# Fitting an antibody Fv to an acidic loop on a bacteriophage protein

A tyrosine in an aspartate-rich loop was the landmark of this site, offering a binder both an aromatic ring and a stretch of accessible backbone. It belonged to the target, a bacteriophage protein from Pseudomonadota.

Target sequence: MANRLYPKYKEALLGAGVNLATGTIKAQLVDTDAYTYADADQFLSAIPAGARIGAAVTLANKTVAGGTFDADDIAFTSVPAGSGSASAAEAIVIYRDTGTPGTSELIAIIDTATGLPITPNGGNVSVTWAAGGIFSL

Starting antibody Fv: VH: EVQLVQSGAEVKKPGESLKISCKGSGYTSTNDFIGWVRQMPGKGLEWMGIIYVDESHTRYSPSFQGQVTISADKSITTAYLQWSSLKASDTAMYYCARHLGRYRTALAYWGQGTLVTVSS VL: DIVMTQTPLSSPVTLGQPASISCRSSQSLDLFSGQDKLSWLQQRPGQPPRLLIYKASNRASGVPDRFSGSGAGTDFTLKISRVEAEDVGVYYCMQAVQAPPTFGGGTKVEIK

Backbone model:
């Protein structure tokens, strides 16, 4: 199973330094053939722009219950065919958006959502989160 | 046809600086990921680091962090590997390799290698 | 770092006979769904490495079908069904699932 909280984010949670309910949380399609995951990755800037496919989508109606984070299902609109490194979008990265990749904290990397992997073709990509939520602590 | 052409062999003394190059051709310059691999004499392959040429975004193996600098000039589709102060233990063959295309997580295209010899 | 362990270190074979090379990772390479980012490289004497197999079992362009890759998780195998003289060299596995990418120690295939 490839759904994984970033270790640096777990450190931030244990230090009581973050609030998922009040921040802007985004989902980004990622080509994991272009981006290689590392445990030390902390900020969105660890993912080169060429590995980010299309625009990020803001999560709506976020909930935290029983140690599980969940939100509405999402759609990535007009996902470019052939944009950058895109032969397939293999994962979604969840991050807290500050407007700047160097300060936007990585939260999770997800590849179990319905609709992945996908080869972008200029159309929309609908993503359904797992029934048990996006991630749990 | 994708080609990676590296600069020629170097013979250096300890303490000297060196910058070697890897020039790419036969592909578009977008999404150009160039990795560097060391092979010490009679030894196996060691991944040193990678650069996303378009953004000059670099990642290093922990073993090489602070030991070398990887850089690029995207206007001429060239990546560089450089040392500020060479050691005899830097004697090795250095390859560049490209991560892009349908084999992106694999090193599909390799330069011919640059032999660096550092001796007193 | 993920350690990649190859066996055997050396594989002397008779022309026309099979060879089998094993690669074991210290951690599962199934980190992302359906994606074993495990590759095999061939380095002929005096030459740069050449990609043979990507994503565990897919042959790269121009690679003869006598080369096959298999495996998942922590255990991967490269097979040469009938070794030819041009197959002499050192074979490396490489993982790119988790940074830093790492290579196995290599297996030398030689004609006896």
């Amino acid at each position: 199973m490839a759904n994984r909280l970033y270790p640096k984010y777990k450190e931030a949670l244990l230090g009581a330094g973050v609030n998922l309910a009040t921040g802007t949380i985004k989902a980004q399609l990622v080509d994991t053939d272009a981006y290689t995951y590392a445990d030390a990755d902390q900020f969105l800037s660890a993912i080169p722009a060429g590995a980010r496919i299309g625009a990020a989508v803001t999560l709506a109606n976020k909930t935290v219950a029983g140690g599980t984070f969940d939100a509405d299902d999402i759609a990535f609109t007009s996902v470019p065919a052939g944009s950058g490194s895109a032969s397939a979008a293999e994962a979604i990265v969840i991050y807290r958006d500050t407007g700047t990749p160097g300060t936007s904290e990585l939260i999770a990397i997800i590849d179990t959502a319905t609709g992945l992997p996908i080869t972008p073709n200029g159309g929309n990509v609908s993503v359904t989160w797992a029934a048990g939520g996006i991630f749990s602590l | 046809e994708v080609q990676l052409v590296q600069s020629g062999a170097e013979v250096k003394k300890p303490g000297e600086s060196l910058k070697i190059s890897c020039k790419g051709s036969g592909y578009t310059s977008t999404n150009d990921f160039i990795g560097w691999v060391r092979q010490m004499p009679g030894k196996g392959l060691e991944w040193m680091g990678i650069i996303y040429v378009d953004e000059s975004h670099t990642r290093y193996s922990p073993s090489f962090q602070g030991q070398v600098t990887i850089s690029a000039d995207k206007s001429i589709t060239t990546a560089y590997l450089q040392w500020s102060s060479l050691k005899a233990s830097d004697t090795a063959m250095y390859y560049c390799a490209r991560h892009l295309g349908r084999y992106r997580t694999a090193l599909a295209y390799w330069g011919q290698g640059t032999l660096v010899t550092v001796s007193s | 770092d993920i350690v990649m362990t190859q066996t055997p270190l050396s594989s002397p074979v008779t022309l026309g006979q099979p060879a089998s090379i094993s690669c074991r990772s210290s951690q599962s390479l199934d980190l992302f769904s359906g994606q074993d980012k495990l590759s095999w490289l061939q380095q002929r004497p005096g030459q740069p490495p050449r990609l043979l197999i990507y994503k565990a079992s897919n042959r790269a362009s121009g690679v003869p079908d006598r080369f096959s890759g298999s495996g998942a998780g922590t255990d991967f195998t490269l097979k040469i069904s009938r070794v030819e003289a041009e197959d002499v060299g050192v074979y490396y596995c490489m993982q790119a699932v988790q940074a830093p990418p790492t290579f196995g120690g290599g297996t030398k295939v030689e004609i006896k």

Every structure and every verdict on binding here came from computation, and none was measured. Residues are numbered sequentially along each chain.

At the start, that tyrosine, target Y37, lay against light-chain F32 and Q98 and shared a backbone hydrogen bond with light-chain A99. Nearby, target D31, D33 and D41 formed salt bridges with heavy-chain R104, light-chain K37 and heavy-chain R59, respectively. CDR-H2 covered the target's helical stretch from S45 to G50.

## Round 1: heavy-chain R59H and R104S

After heavy-chain R59H and R104S, the predicted interface was far less stable than that of the starting design, which was retained. R59 in CDR-H2 had paired with target D41 and hydrogen-bonded to the T36 backbone. R104 in CDR-H3 had paired with target D31 and contacted D33 and S85.

The variant could not be placed reliably on the target. Removing positive charges opposite an acidic loop was a likely cause, though this round could not separate the replacements.

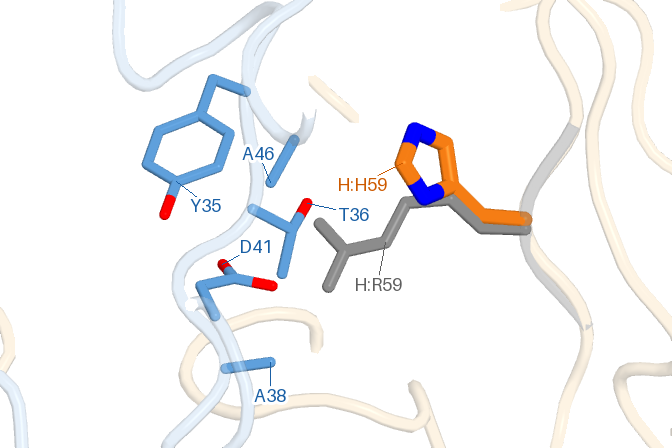
Heavy-chain R59H laid onto the earlier pose, with the old side chain gray, the new one orange, and target Y35, T36, A38, D41 and A46 blue. Dashes in these pictures mark polar contacts in a single prediction; only those that persist from model to model count as bonds in the text.

## Round 2: light-chain P101Y

Introducing light-chain P101Y improved predicted binding, and the replacement was carried forward. The CDR-L3 proline had made no lasting contact, whereas the tyrosine rested against target T36 and hydrogen-bonded to it. Its length and hydroxyl seemed well suited to a small polar partner.

The pose also shifted, which may have contributed. Heavy-chain R104 left target D31 for T36 and the backbone of T32 and Y35, while heavy-chain F33 and Y52 lost touch with target P48 and G50, respectively.

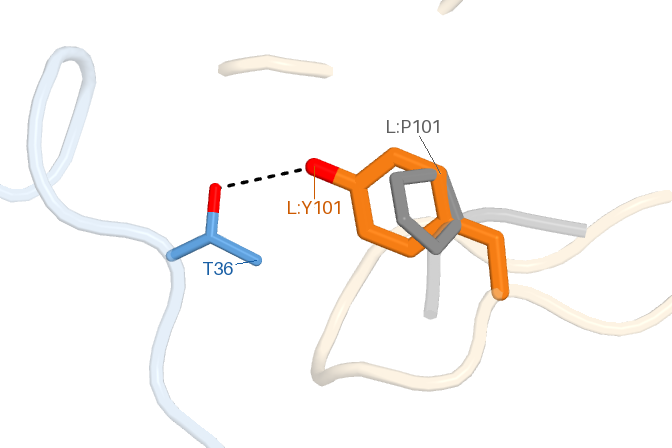
Light-chain P101Y beside target T36.

## Round 3: light-chain L31F and K37R

The prediction placed light-chain L31F with K37R above the best design so far, and both CDR-L1 replacements were kept. L31 had lain against target R4, and the phenylalanine reached Y37 as well. K37 had paired with target D33, while arginine bridged both D33 and E90 and hydrogen-bonded to T32, as its broad guanidinium group allows.

Elsewhere, the heavy chain gained packing on target T36, G50 and S85, although its R104 lost the recently formed backbone bonds. Neither replacement could be credited alone.

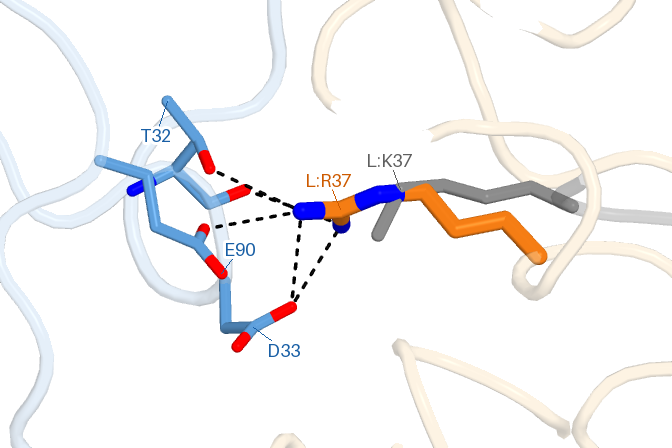
Light-chain K37R with target T32, D33 and E90.

## Round 4: heavy-chain Y103D and light-chain S33K

When heavy-chain Y103D and light-chain S33K were made, modelled binding went down, and neither was kept. Light-chain position 33 only grazed target D111, whether serine or lysine. Heavy-chain Y103 in CDR-H3 had no regular partner, but aspartate there put a negative charge near target D33.

Neighbouring heavy-chain R104 lost the salt bridges it had by then formed with target D33 and E90. The added acid may have disturbed that pairing.

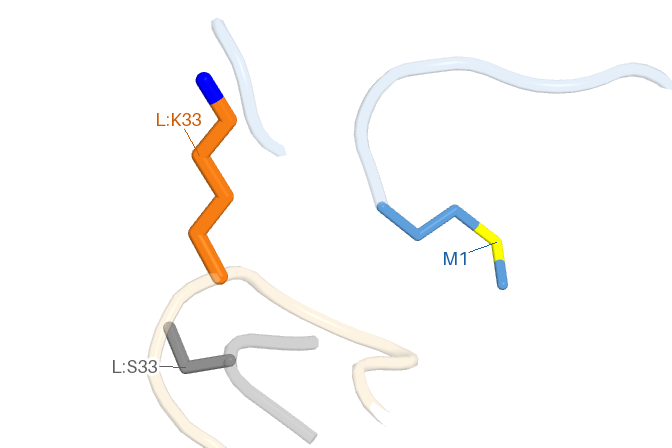
Light-chain S33K shown with target M1.

## Round 5: light-chain F32L, Q98M and A99L

The binder bearing light-chain F32L, Q98M and A99L outperformed the best design so far in the prediction and took its place. In CDR-L1, L32 held on to target I109 and D111 but gave up the ring's contacts with T32, Y37 and A91. In CDR-L3, M98 stayed against target Y37 without glutamine's hydrogen bonds to R4 and D39. L99 preserved the backbone bond to target Y37 and added packing on T36 and A38.

That new packing may have outweighed the losses, but the contacts alone did not clearly explain the gain.

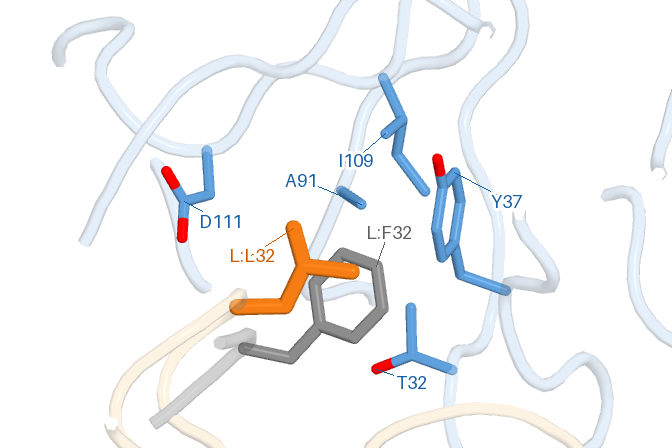
Light-chain F32L among target T32, Y37, A91, I109 and D111.

## Round 6: light-chain S33D

With light-chain S33D, the modelled interface was plausibly less stable, so serine stayed. It had merely brushed target D111, whereas aspartate sat close to target E90. Repulsion between like charges was the natural inference: a position that contributes little can still impose a penalty.

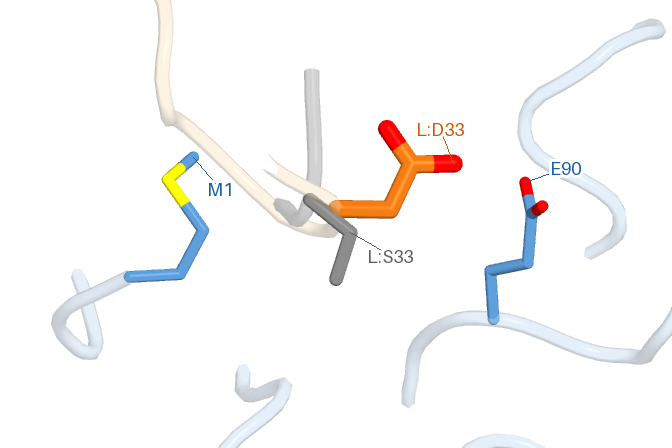
Light-chain S33D with target M1 and E90.

## Round 7: heavy-chain N31D and Y103D, light-chain D30N

Introducing heavy-chain N31D and Y103D with light-chain D30N brought a decline in predicted binding, and the set was dropped. Heavy-chain position 31 in CDR-H1 still skimmed target G84 and S85, and position 103 still had no steady partner. Light-chain position 30 lost a faint contact with target M1.

The larger changes were indirect. Heavy-chain R104 lost its salt bridges to target D33 and E90, and light-chain R37 lost its own to E90. R104 had also let go in round 4, making the shared Y103D a suspect.

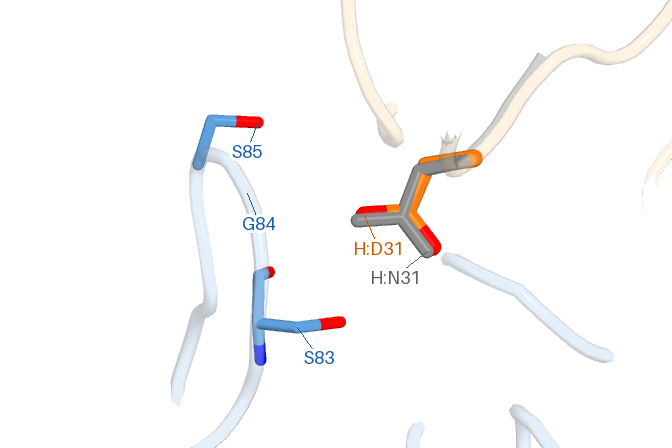
Heavy-chain N31D near target S83, G84 and S85.

## Round 8: light-chain F31L

Computation placed light-chain F31L about level with the best design so far, which kept its phenylalanine. The ring had covered target R4 and Y37, while leucine scarcely reached R4. Light-chain L32 picked up contact with target Y37, perhaps compensating. In this background the aromatic ring appeared dispensable.

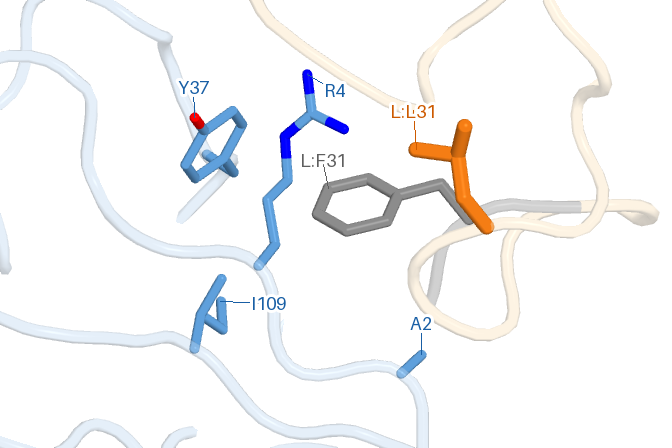
Light-chain F31L with target A2, R4, Y37 and I109.

## Round 9: heavy-chain Y52F, light-chain F31Y and L99D

Once heavy-chain Y52F and light-chain F31Y and L99D were made, expected binding fell sharply, and all were discarded. Heavy-chain Y52 had rested on target P48 and G50, light-chain F31 on target R4 and Y37, and light-chain L99 on target T36 and A38.

No dependable pose emerged, so the new contacts were unknown. On chemical grounds L99D was the likeliest culprit, since it exchanged a packing side chain for a negative charge beside an acidic loop.

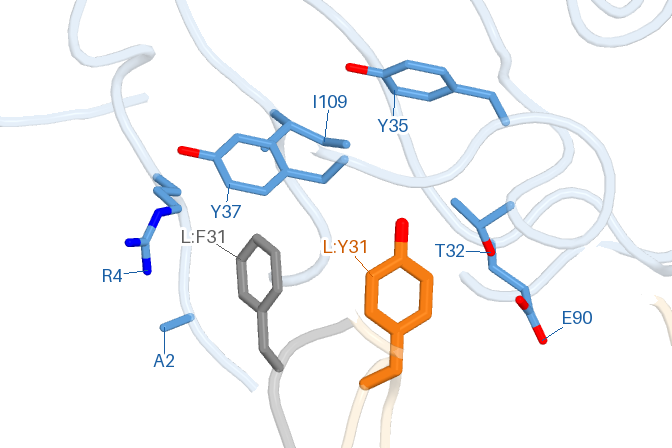
Light-chain F31Y laid onto the earlier pose, with target residues including R4, Y37, E90 and I109.

## Round 10: heavy-chain R104S, light-chain R37K and M98Q

The binder bearing heavy-chain R104S with light-chain R37K and M98Q was predicted to perform much like the best design so far and did not displace it. Heavy-chain S104 lost arginine's salt bridges to target D33 and E90. Light-chain K37 also lost E90 but still held target D33 and the T32 backbone. Light-chain Q98 stayed on target Y37 and regained a hydrogen bond to R4.

New packing, by heavy-chain T105 on target D33 and light-chain F31 on target I109, may have offset the losses. The salt bridges of heavy-chain R104 thus seemed optional, and their loss an incomplete explanation for rounds 4 and 7.

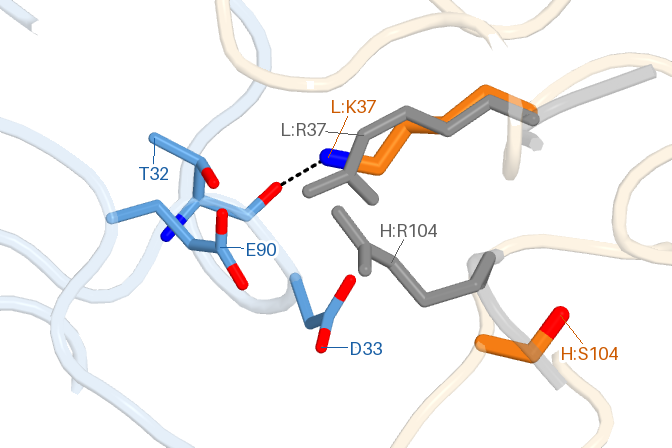
Light-chain R37K and heavy-chain R104S with target T32, D33 and E90.

## Round 11: heavy-chain E55D, light-chain V97T and M98Q

After heavy-chain E55D with light-chain V97T and M98Q, the computed interface was plausibly less stable, and the variant was set aside. E55 in CDR-H2 had lain along target P48 and A49 and hydrogen-bonded to the backbone of A49 and G50. The shorter aspartate hardly reached A49, and heavy-chain H57 lost its bond to the target S45 backbone.

Light-chain position 97 remained marginal near target T36 and Y37, and Q98 made the same contacts as in round 10. Lost reach at heavy-chain position 55 was therefore the most economical explanation.

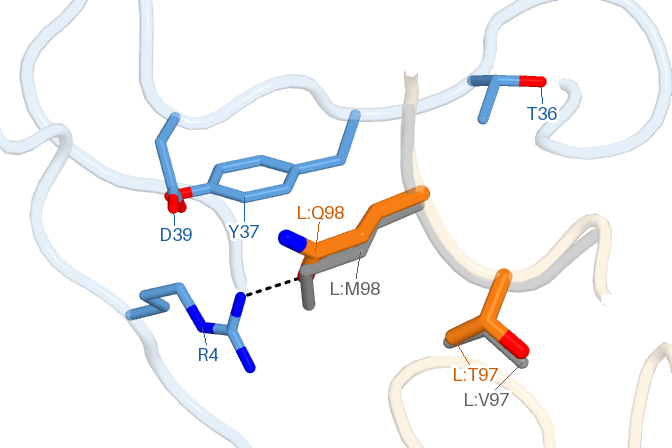
Light-chain M98Q and V97T with target R4, T36, Y37 and D39.

## Round 12: heavy-chain E55F and light-chain R37S

Introducing heavy-chain E55F and light-chain R37S gave a steep decline in modelled binding, so neither advanced. Phenylalanine touched target A49 and G50 but could not reproduce glutamate's hydrogen bonds, and heavy-chain H57 again lost its bond to target S45. Serine kept none of arginine's links to target T32, D33 and E90. Losing polar anchors on separate patches probably explained the size of the drop.

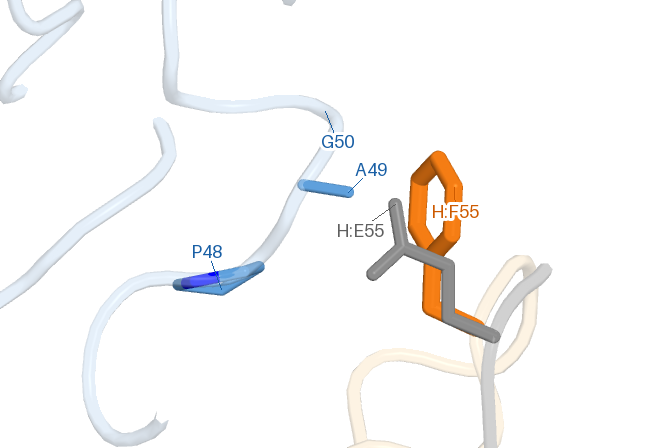
Heavy-chain E55F beside target P48, A49 and G50.

## Round 13: heavy-chain N31Y and R59S

The prediction put heavy-chain N31Y with R59S far below the best design so far, and both were rejected. N31 had only skirted target G84 and S85, whereas R59 had engaged target D41 and the backbone of T36 and A46.

As in round 1, the variant had no trustworthy pose. Both rounds removed heavy-chain R59, suggesting that it was an anchor, although the bulky new tyrosine could also have interfered.

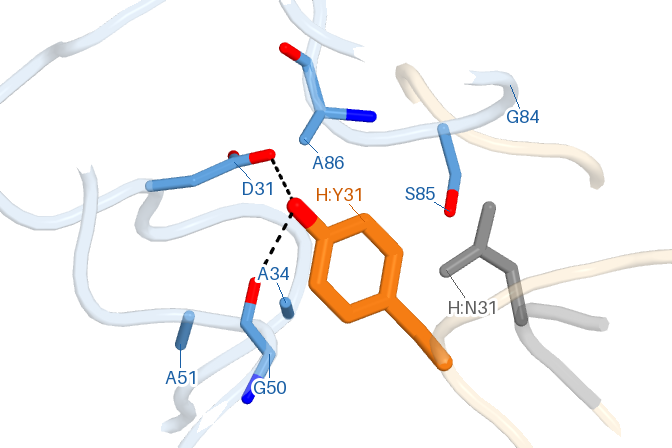
Heavy-chain N31Y with target residues including D31, A34, G84 and S85.

## Round 14: light-chain L32K and Y101T

With light-chain L32K and Y101T in place, predicted binding went down steeply, and the pair was not kept. Lysine formed a salt bridge with target E90 but abandoned leucine's contacts with I109 and D111. Threonine lost tyrosine's hold on target T36.

Heavy-chain R104 also lost its salt bridges, and light-chain F31 left target R4. A new charge pair apparently could not repay this wider disruption.

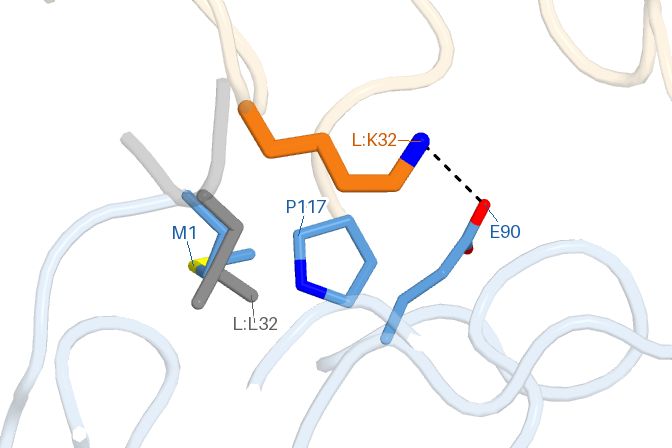
Light-chain L32K, with the old binder laid onto the new pose, beside target M1, E90 and P117.

## The final design and what the target favored

The best design overall came from round 5. It carried light-chain L31F, F32L, K37R, Q98M, A99L and P101Y, with an unchanged heavy chain. Its predicted binding was far better than at the start, and its interface was modelled with moderate confidence.

Final sequence: VH: EVQLVQSGAEVKKPGESLKISCKGSGYTSTNDFIGWVRQMPGKGLEWMGIIYVDESHTRYSPSFQGQVTISADKSITTAYLQWSSLKASDTAMYYCARHLGRYRTALAYWGQGTLVTVSS VL: DIVMTQTPLSSPVTLGQPASISCRSSQSLDFLSGQDRLSWLQQRPGQPPRLLIYKASNRASGVPDRFSGSGAGTDFTLKISRVEAEDVGVYYCMQAVMLPYTFGGGTKVEIK

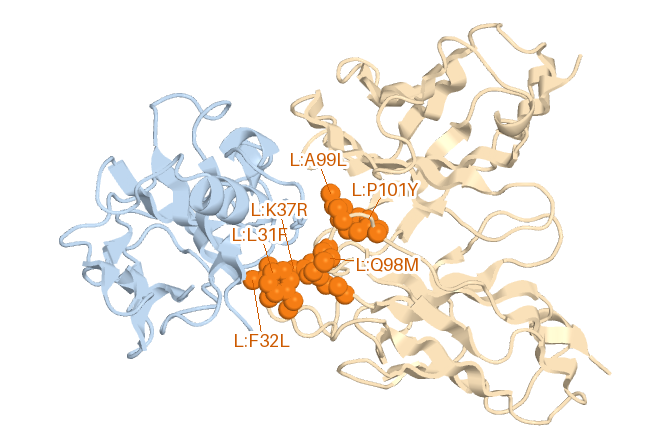
The final complex, with the target pale blue, the binder pale orange, and side chains that differ from the start as orange spheres.

On the light chain, the predictions favored a tyrosine at position 101 that reached target T36, the only gain traced to a single replacement. Combined replacements supported hydrophobic side chains at position 99, against target T36 and A38, and at position 32, against target I109. They also supported arginine or lysine at position 37, facing target D33. Light-chain positions 31 and 98 appeared more forgiving.

On the heavy chain, the predictions favored keeping arginine at position 59 for target D41, and glutamate at position 55 for the backbone of target A49 and G50, though neither was tested alone. Heavy-chain Y52 and H57 completed the cover around target P48, while heavy-chain R104 was replaceable in at least one combination.

The predictions disfavored shortening the polar anchors and trading established packing for a new salt bridge. They also disfavored extra negative charge near this acidic surface: every variant that introduced an aspartate was predicted to bind less well.